Designing a strand-rich minibinder against the DUF2750 domain-containing protein from Enterobacterales

The target is a DUF2750 domain-containing protein from Enterobacterales, and the binder is an 81-residue minibinder. Nothing here is measured in a lab: the structures are computed, and each effect is called from the interface score of a structure prediction model.

Target sequence: MNKVAVIQKVFGESMGATLVGYSTAEIFFDQWEPWNDLPIRLVFDNGQIIAVAWSKFDDLWLSNDLSLPFDIYDSQVRWVENAIDDINQLLGGVILSVSLGQDYLEVEEQKILLDTRLIIETDRGVMDIFDALDENGYAYLPTRPQNLTQCVP
Starting binder, the first reference: MKKTFYTVRIRGRERIVADYVDENGRRLTAYLFFEDGKYVLKIVEIFPDGLAIGISPRLTEEEAQRAIDEFLREKRAYRAQ

Structure prediction before any mutation:
Amino acid sequence: MNKVAVIQKVFGESMGATLVGYSTAEIFFDQWEPWNDLPIRLVFDNGQIIAVAWSKFDDLWLSNDLSLPFDIYDSQVRWVENAIDDINQLLGGVILSVSLGQDYLEVEEQKILLDTRLIIETDRGVMDIFDALDENGYAYLPTRPQNLTQCVP
Amino acid sequence: MKKTFYTVRIRGRERIVADYVDENGRRLTAYLFFEDGKYVLKIVEIFPDGLAIGISPRLTEEEAQRAIDEFLREKRAYRAQ
Repeated sequence: MNKVAVIQKVFGESMGATLVGYSTAEIFFDQWEPWNDLPIRLVFDNGQIIAVAWSKFDDLWLSNDLSLPFDIYDSQVRWVENAIDDINQLLGGVILSVSLGQDYLEVEEQKILLDTRLIIETDRGVMDIFDALDENGYAYLPTRPQNLTQCVP
Repeated sequence: MKKTFYTVRIRGRERIVADYVDENGRRLTAYLFFEDGKYVLKIVEIFPDGLAIGISPRLTEEEAQRAIDEFLREKRAYRAQ
């Protein structure tokens, strides 16, 4: 199933819902540290929870079934709520659209344009969940970027 | 590090990457990045319905090379492509 189709399947029932929270992982190495290798879990007021992860480098993992396995060898992991200050201003936002966006990936010295951003537009701004190579990146954008492939609605 | 690794960048972030496959065709990716004067090795195993992730403590270059070699031996894996 291509990225557009899976976004439509997973986010279709969350259009018009309110983002009420999210959780991300921390890992224990002598102390608890952020660990964005695991998915973000987005929580909506309609009772849905949607997990989002980018992997190598334009593969989108997207699910509303949190029972799927993620194994972490020999490490302790915990889930923490609302820990990313940059995107917290989006809490309480109503979901208006979900789109794919692009970035250039440089492989050695060659640039490749890939669909590597999940762009969630709300009435409080935009959440950009993007491929940061081996982990998710997160950013707040005040306005919707250009050159998106809108997937929902 | 060996020339089997390639460098990738996105948004100013950089990783050194190598791809492997085990004898059963399972794909594995090694990420190596430099932090505070040492290396961190992360290995991601890709399954049809999930991932398994291992991450090292901070290693010297020699330690990182040994860790990669030991991992490949244990997984009976070889470089993809």

The site on the target mixes acidic and nonpolar surface. Asp103, Glu106, Asp128, Asp134 and Glu135 supply negative charge, with Asp37 and Asp71 on nearby loops. Between them lie nonpolar and aromatic residues, including Phe29, Trp35, Phe57, Leu105, Ile72, Tyr73 and Leu133. Lys56 and Arg117 are positive exceptions. In the starting model, the binder's strand 1 pairs backbone to backbone with the target's Glu106 and Glu108, and its strand 5 does the same with Asp71. Binder residues Arg9, Arg11, Arg13, Arg15 and Lys42 form salt bridges with the acids, while binder Asp19 pairs with the target's Lys56. Each mutant below is compared with the reference, the best design so far.

1. The first mutant is p.Glu45Met/p.Asp49Glu. Binder Glu45, in strand 4, has no lasting contact with the target, and Asp49, in the loop before strand 5, only grazes the target's Pro69. Predicted binding is essentially unchanged, and the reference stays. Met45 also finds no partner, and Glu49 still just grazes Pro69. Neither original side chain has much to lose, which probably explains the flat result.

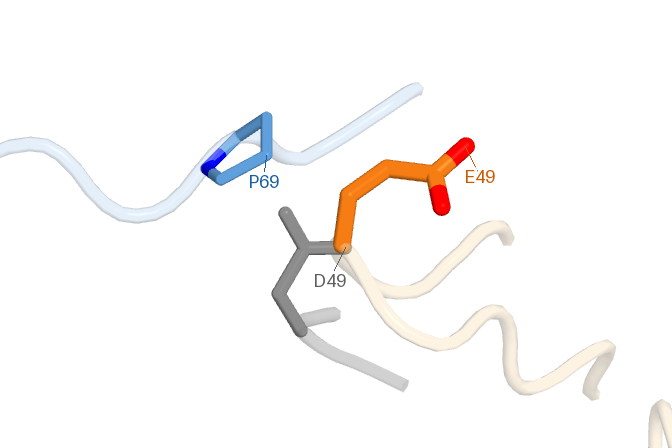
p.Asp49Glu beside the target's Pro69, with the old side chain in gray, the new one in orange and the target residue in blue. Here and below, any dashes link polar atoms that lie close in one sampled model; some don't hold up in repeat predictions, and the text doesn't count them.

2. The next mutant is p.Arg15Pro/p.Lys42Phe. Binder Arg15, in strand 2, lies against the target's Leu133 and Asp134 and forms a salt bridge with Asp134. Lys42, in strand 4, forms salt bridges with Asp37 and Asp134 and hydrogen-bonds to the backbone of Asp134. The mutant is predicted to bind far worse, so the reference is kept. The model gives no trustworthy placement for either new residue. Both changes remove a positive charge that faces acids, a likely cause, but the pair cannot show which one matters more.

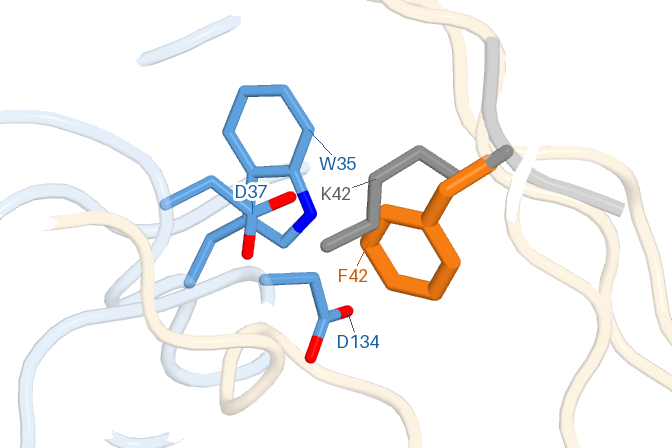
p.Lys42Phe, laid onto the earlier design's pose, near the target's Trp35, Asp37 and Asp134.

3. Here the change is p.Ser56Pro, in the loop after the binder's strand 5, where Ser56 makes no lasting contact. The mutant is superior by the score and becomes the new reference. Pro56 now rests against the target's Ile27, Phe29 and Tyr73. The pose also shifts: binder Tyr6 gains a hydrogen bond to the target's Lys56 and Tyr31 gains one to Asp134, while Arg13 loses its contacts with Ala132. A nonpolar ring plausibly suits this nonpolar patch better than serine does, though the shift may contribute too.

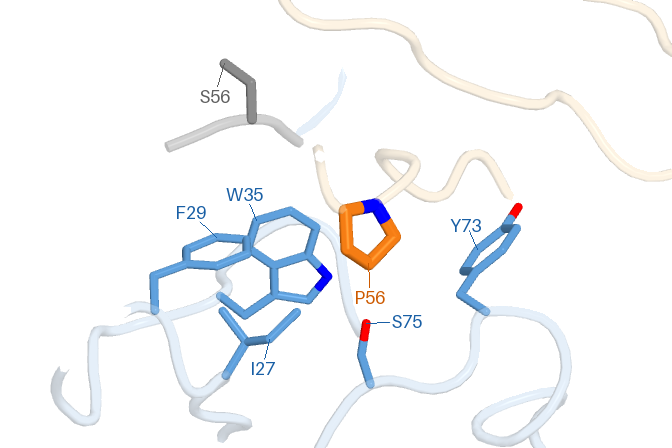
p.Ser56Pro, with the old binder laid onto the new pose, near the target's Ile27, Phe29, Trp35, Tyr73 and Ser75.

4. The change p.Val44Pro falls in strand 4, where binder Val44 lies against the target's Asp134. The score calls a large predicted loss, and the reference is retained. Pro44 has no lasting contact, and the hydrogen bonds from binder Tyr6 to Lys56, Tyr31 to Asp134 and Glu45 to Tyr73 all disappear. Proline tends to disrupt strands, which may be the cause.

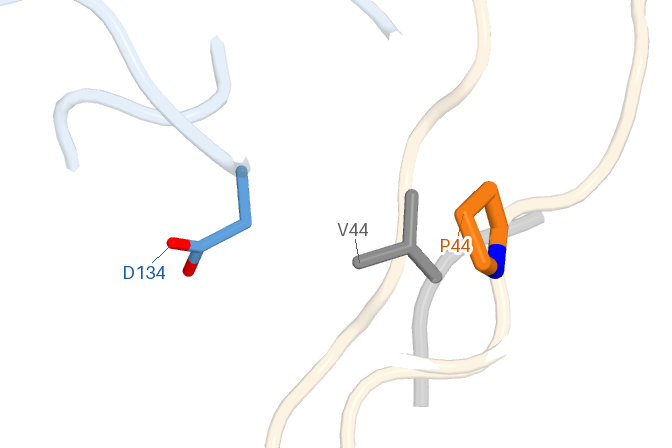
p.Val44Pro near the target's Asp134.

5. In p.Ala52Val, the residue is in strand 5, and Ala52 lightly meets the target's Asp37, Ser55 and Asp134. Predicted binding is about the same, and the reference does not move. Val52 rests against Ser55. Elsewhere, Tyr6 and Tyr31 lose their hydrogen bonds to Lys56 and Asp134, while Ile10 reaches Asp103 and Ala132 and Arg13 hydrogen-bonds to the backbone of Ala132. These gains and losses may offset each other.

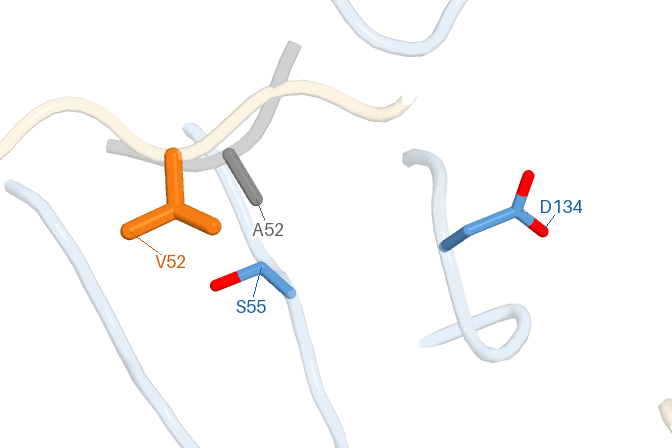
p.Ala52Val near the target's Ser55 and Asp134.

6. The mutant p.Asp19Val/p.Leu51Phe alters two strands. Binder Asp19, in strand 2, forms a salt bridge with the target's Lys56, and Leu51, in strand 5, sits among Pro39, Trp61 and Pro69. By the score it is far inferior, and the reference stands. The new side chains cannot be placed with confidence. Valine cannot replace the charge pairing and phenylalanine is bulkier than leucine, so either change could be responsible.

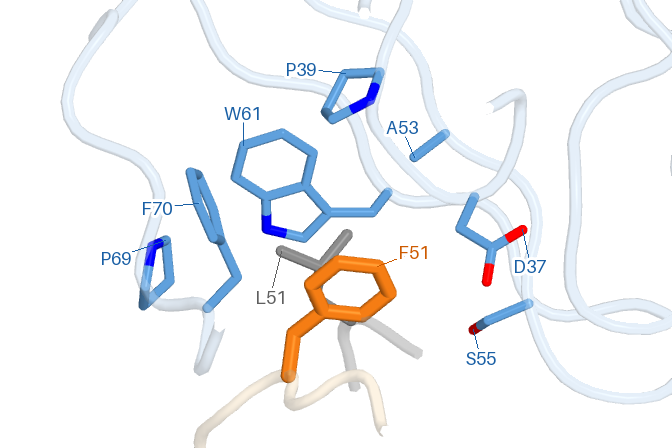
p.Leu51Phe near the target's Asp37, Pro39, Ala53, Ser55, Trp61, Pro69 and Phe70.

7. With p.Gly50Gln, a side chain appears at the start of strand 5, where the backbone of binder Gly50 hydrogen-bonds to the target's Ser55. Predicted binding is reduced, and the reference is unchanged. Gln50 makes no lasting contact and the bond to Ser55 is gone. The Tyr6 and Tyr31 hydrogen bonds vanish as well, but they also vanish in the Ala52Val mutant at no predicted cost. The added bulk may be what fits poorly.

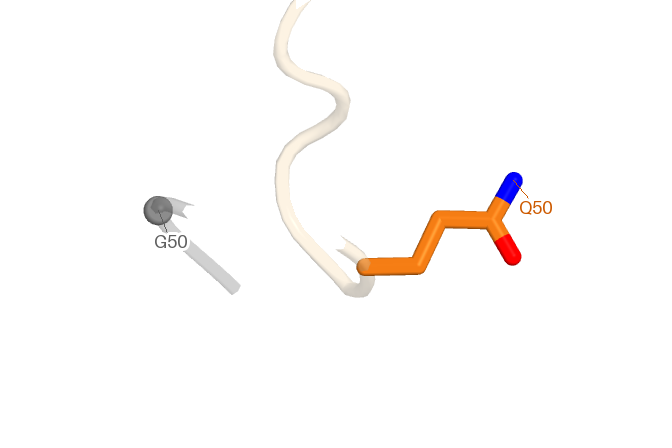
p.Gly50Gln, with the old binder laid onto the new pose; no target residue is close enough to be drawn.

8. The change p.Ile10Val trims a strand 1 residue that lies against the target's Leu105 and Leu133. It leaves predicted binding about level, and the reference carries on. Val10 keeps both leucine contacts, as expected of a slightly smaller nonpolar side chain. Binder Val8 gains contact with Val107, while Arg9 loses its salt bridge with Glu106.

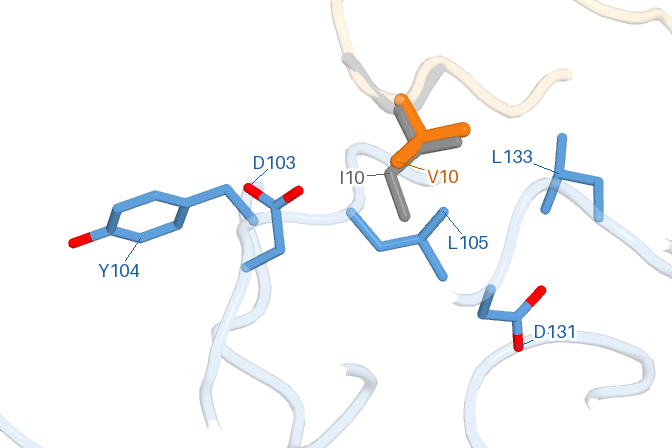
p.Ile10Val near the target's Asp103, Tyr104, Leu105, Asp131 and Leu133.

9. Two charged residues change in p.Arg9Met/p.Lys42Leu. Binder Arg9, in strand 1, pairs with the target's Glu106 through its backbone and through a salt bridge; Lys42 forms salt bridges with Asp37 and Glu135. The mutant is predicted to bind much worse, leaving the reference in place. Met9 keeps only the backbone pairing, and Leu42 merely rests against Asp134. Losing positive charge beside acids is the likely problem. The Arg9 salt bridge is also missing from the Ile10Val mutant without a predicted penalty, so Lys42 may matter more, but the pair does not settle it.

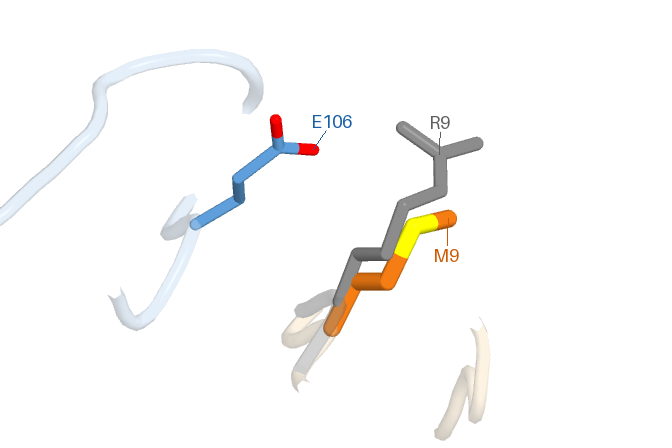
p.Arg9Met near the target's Glu106.

10. In p.Ile55Met, the change lies in the loop after strand 5, where binder Ile55 rests against the target's Tyr73. No real difference in predicted binding appears, and the reference remains. Met55 keeps the Tyr73 contact, which fits one flexible nonpolar side chain standing in for another. Binder Arg58 loses its hydrogen bonds to the backbone of Tyr73 and Asp74, apparently at little cost.

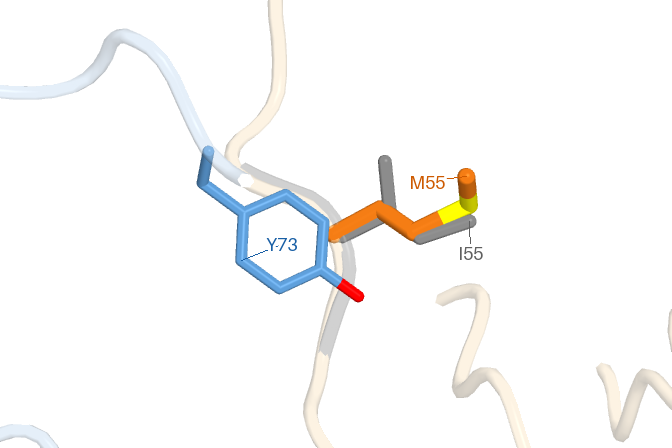
p.Ile55Met near the target's Tyr73.

11. The mutant p.Asp19Asn/p.Glu45Ser touches two polar contacts: binder Asp19's salt bridge with the target's Lys56, and Glu45's hydrogen bond to Tyr73. The result is a large predicted loss, and the reference holds. Neither new residue has a reliable modelled position. Asparagine lacks the charge needed for the salt bridge and serine is much shorter than glutamate, but their effects cannot be separated.

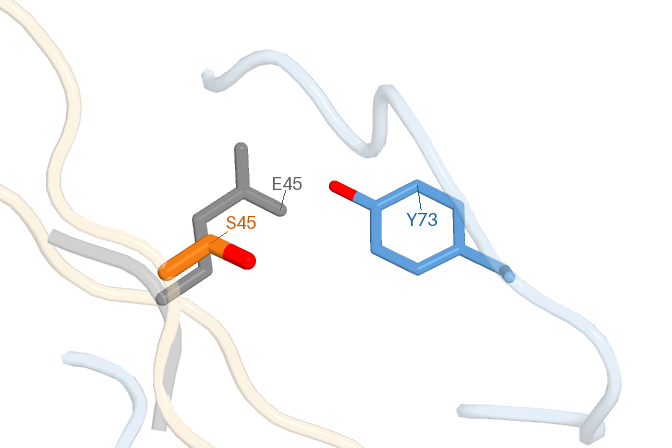
p.Glu45Ser near the target's Tyr73.

12. Next comes p.Val44Ile/p.Phe47Arg, both in strand 4. Binder Val44 lies against the target's Asp134, and Phe47 against Ile72. Predicted binding is greatly improved, and this mutant becomes the new reference. Ile44 lightly meets Asp37 and Asp134, and Arg47 lightly meets Pro69, Asp71 and Tyr73. Arg13 gains a salt bridge with Glu135, while the hydrogen bonds from Tyr31 to Asp134 and from the Gly50 backbone to Ser55 are lost. A positive side chain near Asp71 may help, but such light contacts do not account for so large a gain, and the two changes are not tested apart.

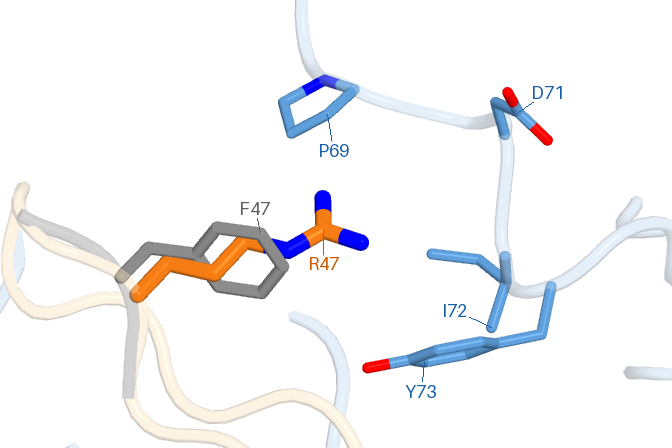
p.Phe47Arg near the target's Pro69, Asp71, Ile72 and Tyr73.

13. The change p.Pro56Met returns to the loop after strand 5, where binder Pro56 now touches the target's Ile27, Phe29, Ile72 and Tyr73. The mutant is far inferior by the score, and the reference stays. Met56 makes no lasting contact, and the hydrogen bonds from Tyr6 to Lys56 and from Arg26 to Tyr73 are lost. Methionine is nonpolar too, so proline's compact, rigid shape probably matters here as well as its polarity.

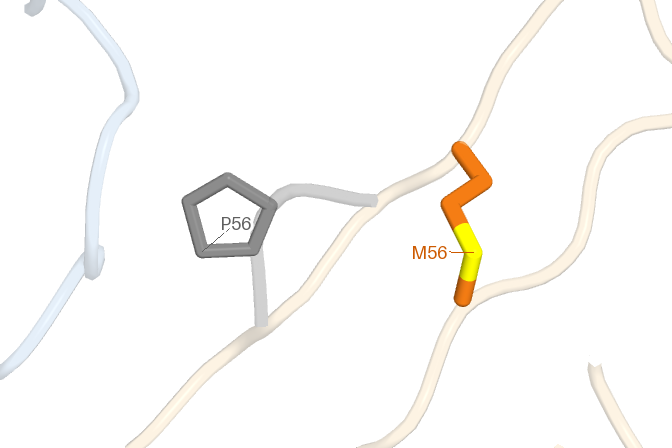
p.Pro56Met, with the old binder laid onto the new pose; no target residue is close enough to be drawn.

14. The mutant p.Lys42Arg/p.Pro56Arg puts arginine at two positions. Binder Lys42 forms salt bridges with the target's Asp37 and Asp134 and hydrogen-bonds to the backbone of Asp134; Pro56 occupies the same nonpolar patch as before. Predicted binding is sharply reduced, so the reference persists. Arg42 keeps both salt bridges but not the backbone hydrogen bond, and Arg56 only skims Phe29. A charged side chain suits that patch poorly, a plausible main cause given the Pro56Met result, though the pair leaves the share of Lys42Arg open.

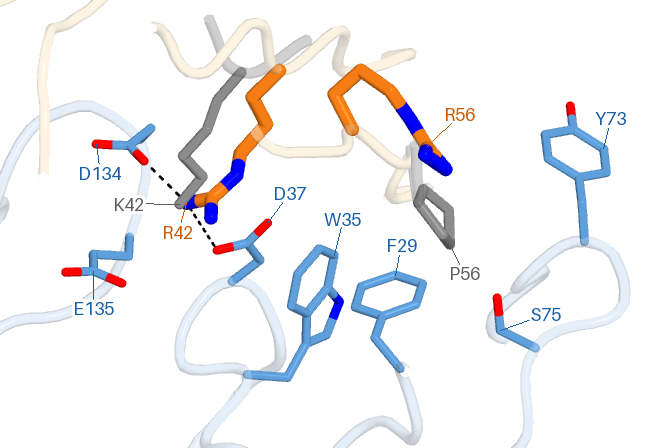
p.Lys42Arg and p.Pro56Arg near the target's Phe29, Trp35, Asp37, Tyr73, Ser75, Asp134 and Glu135.

15. In p.Ile55Leu, the binder residue again starts against the target's Tyr73. The score barely distinguishes mutant from reference, and the reference is kept. Leu55 leaves Tyr73 and lightly meets Trp35. The hydrogen bonds from Arg26 and Glu45 to Tyr73 are lost, while the Gly54 backbone gains one to the same residue. The nonpolar character is preserved, which may be enough at this position.

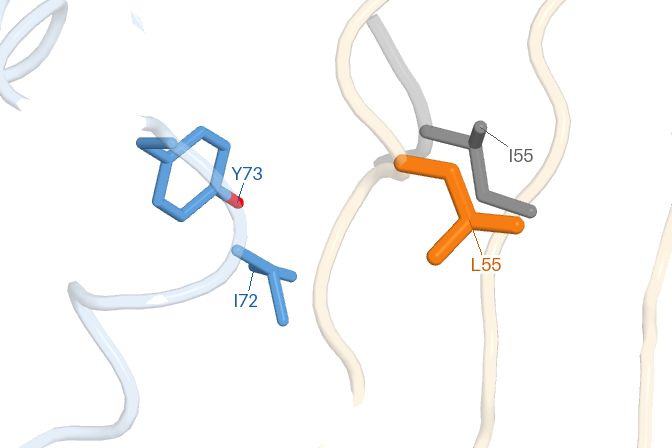
p.Ile55Leu near the target's Ile72 and Tyr73.

16. The mutant p.Arg13Lys/p.Arg58Tyr changes a strand 2 residue and a loop residue. Binder Arg13 lies against the target's Ala132 and forms salt bridges with Asp134 and Glu135; Arg58 lightly meets Tyr73, Asp74 and Ser75. Predicted binding is unchanged to any useful degree, and the reference continues. Lys13 keeps both salt bridges and hydrogen-bonds to the backbone of Ala132, while Tyr58 hydrogen-bonds to Ser75. Keeping the positive charge at position 13 probably explains the tolerance there.

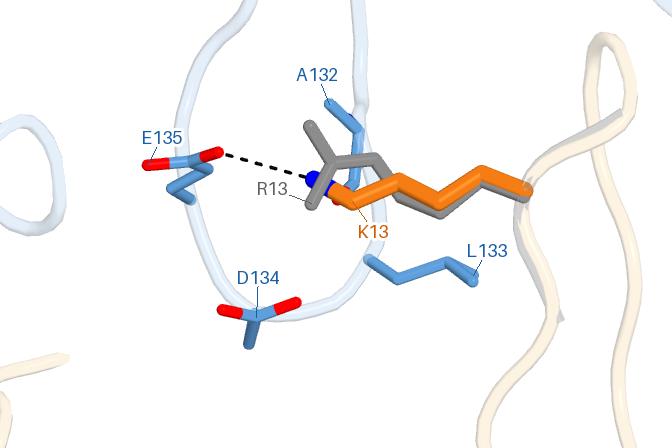
p.Arg13Lys near the target's Ala132, Leu133, Asp134 and Glu135.

17. With p.Arg11Tyr, the change is in the loop after strand 1. Binder Arg11 forms salt bridges with the target's Asp103 and Asp128 and lies against Phe130, although the like-charged Arg117 is close. The mutant is predicted to bind worse, and the reference remains. Tyr11 still lies against Asp103 and Phe130 and hydrogen-bonds to Asp103 and Thr116. Those new bonds apparently do not make up for two lost salt bridges.

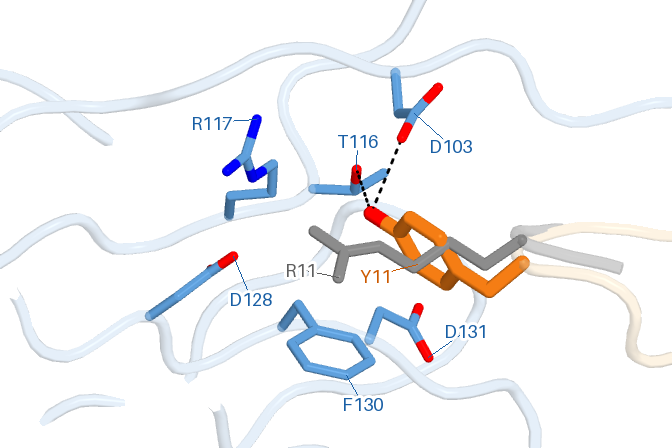
p.Arg11Tyr near the target's Asp103, Thr116, Arg117, Asp128, Phe130 and Asp131.

18. The change p.Glu45Asp shortens a strand 4 side chain that hydrogen-bonds to the target's Tyr73. A large predicted loss follows, and the reference is not replaced. Asp45 makes no lasting contact, probably because it is too short to reach Tyr73. That alone does not explain the size of the loss, since the Ile55Leu mutant also lacks this bond and holds level.

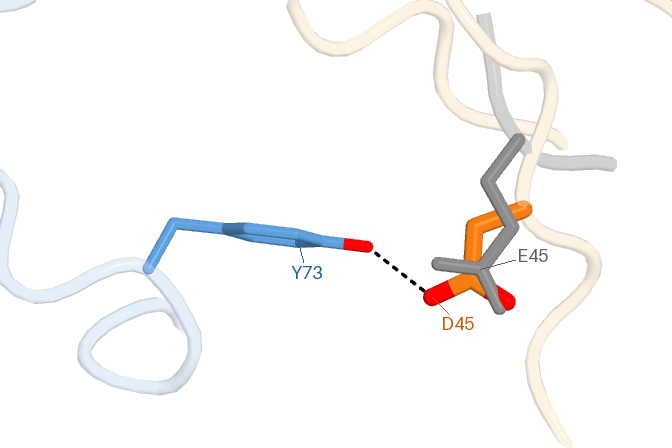
p.Glu45Asp near the target's Tyr73.

19. The last mutant is p.Tyr6Ala, in strand 1. Binder Tyr6 hydrogen-bonds to the target's Lys56 and lies against Phe57 and Glu108. Predicted binding stays about where it was, and so does the reference. Ala6 only brushes Val107 and Glu108, but Val8 gains contact with Leu105, Arg9 with Glu106 and Val17 with Phe57. Those neighbors may compensate for the lost aromatic ring.

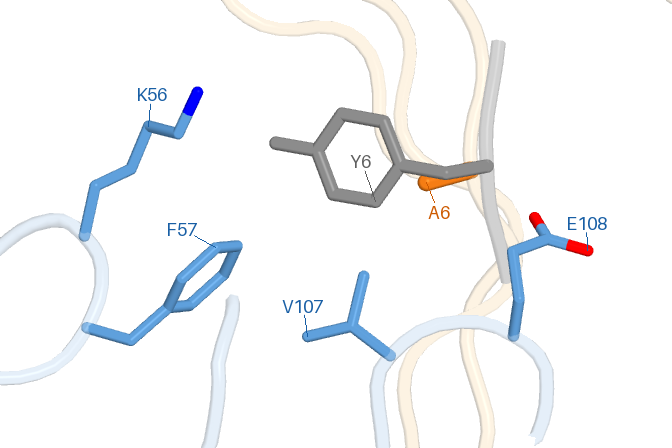
p.Tyr6Ala near the target's Lys56, Phe57, Val107 and Glu108.

The best design overall is therefore the mutant from paragraph 12. It differs from the starting binder by p.Val44Ile/p.Phe47Arg/p.Ser56Pro and is predicted to bind far better than that starting point.

Final binder: MKKTFYTVRIRGRERIVADYVDENGRRLTAYLFFEDGKYVLKIIEIRPDGLAIGIPPRLTEEEAQRAIDEFLREKRAYRAQ

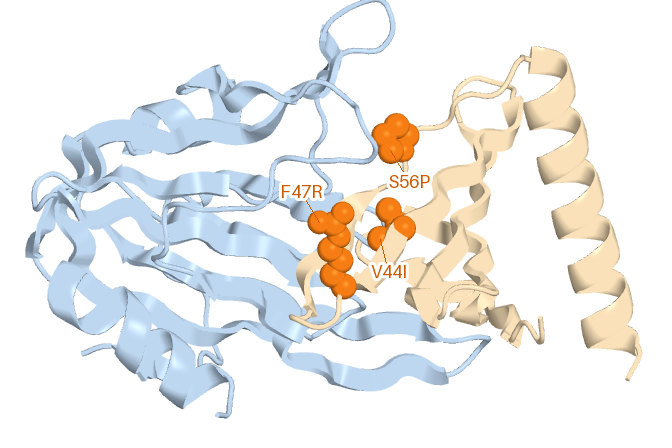
The whole final complex, with the target in pale blue, the binder in pale orange and the side chains that differ from the start as orange spheres.

What this target wants, as far as the predictions go, is positive charge against its acids and a compact nonpolar fit beside its aromatics. Binder position 11 favors arginine, facing Asp103 and Asp128; tyrosine's hydrogen bonds are a poor substitute. Position 13 accepts arginine or lysine opposite Asp134 and Glu135. Lysine is the safest choice at position 42, near Asp37 and Asp134: every mutant that replaces it does far worse, though always with a second change. For the same reason, the cases for Arg9 and Arg15 are suggestive only. Asp19, opposite the target's Lys56, is likewise best kept, since both mutants that remove its charge fail badly alongside another change.

Position 56 gives the clearest lesson. Proline beats serine and methionine there, and arginine also does badly in a paired mutant, so the patch around Ile27, Phe29, Ile72 and Tyr73 favors a small, rigid, nonpolar residue. Position 10 needs only a branched nonpolar side chain, valine or isoleucine, against Leu105 and Leu133. Position 55 accepts isoleucine, leucine or methionine, position 52 tolerates alanine or valine, and position 6 can lose its aromatic ring.

In strand 4, isoleucine at 44 and arginine at 47 are favored together, with their separate shares unknown. Glutamate is the cautious choice at 45: aspartate is strongly disfavored there, yet methionine is neutral in the starting design, and the contacts do not resolve the difference. The predictions also favor avoiding proline at position 44, a larger side chain in place of Gly50 and, more tentatively, phenylalanine at position 51.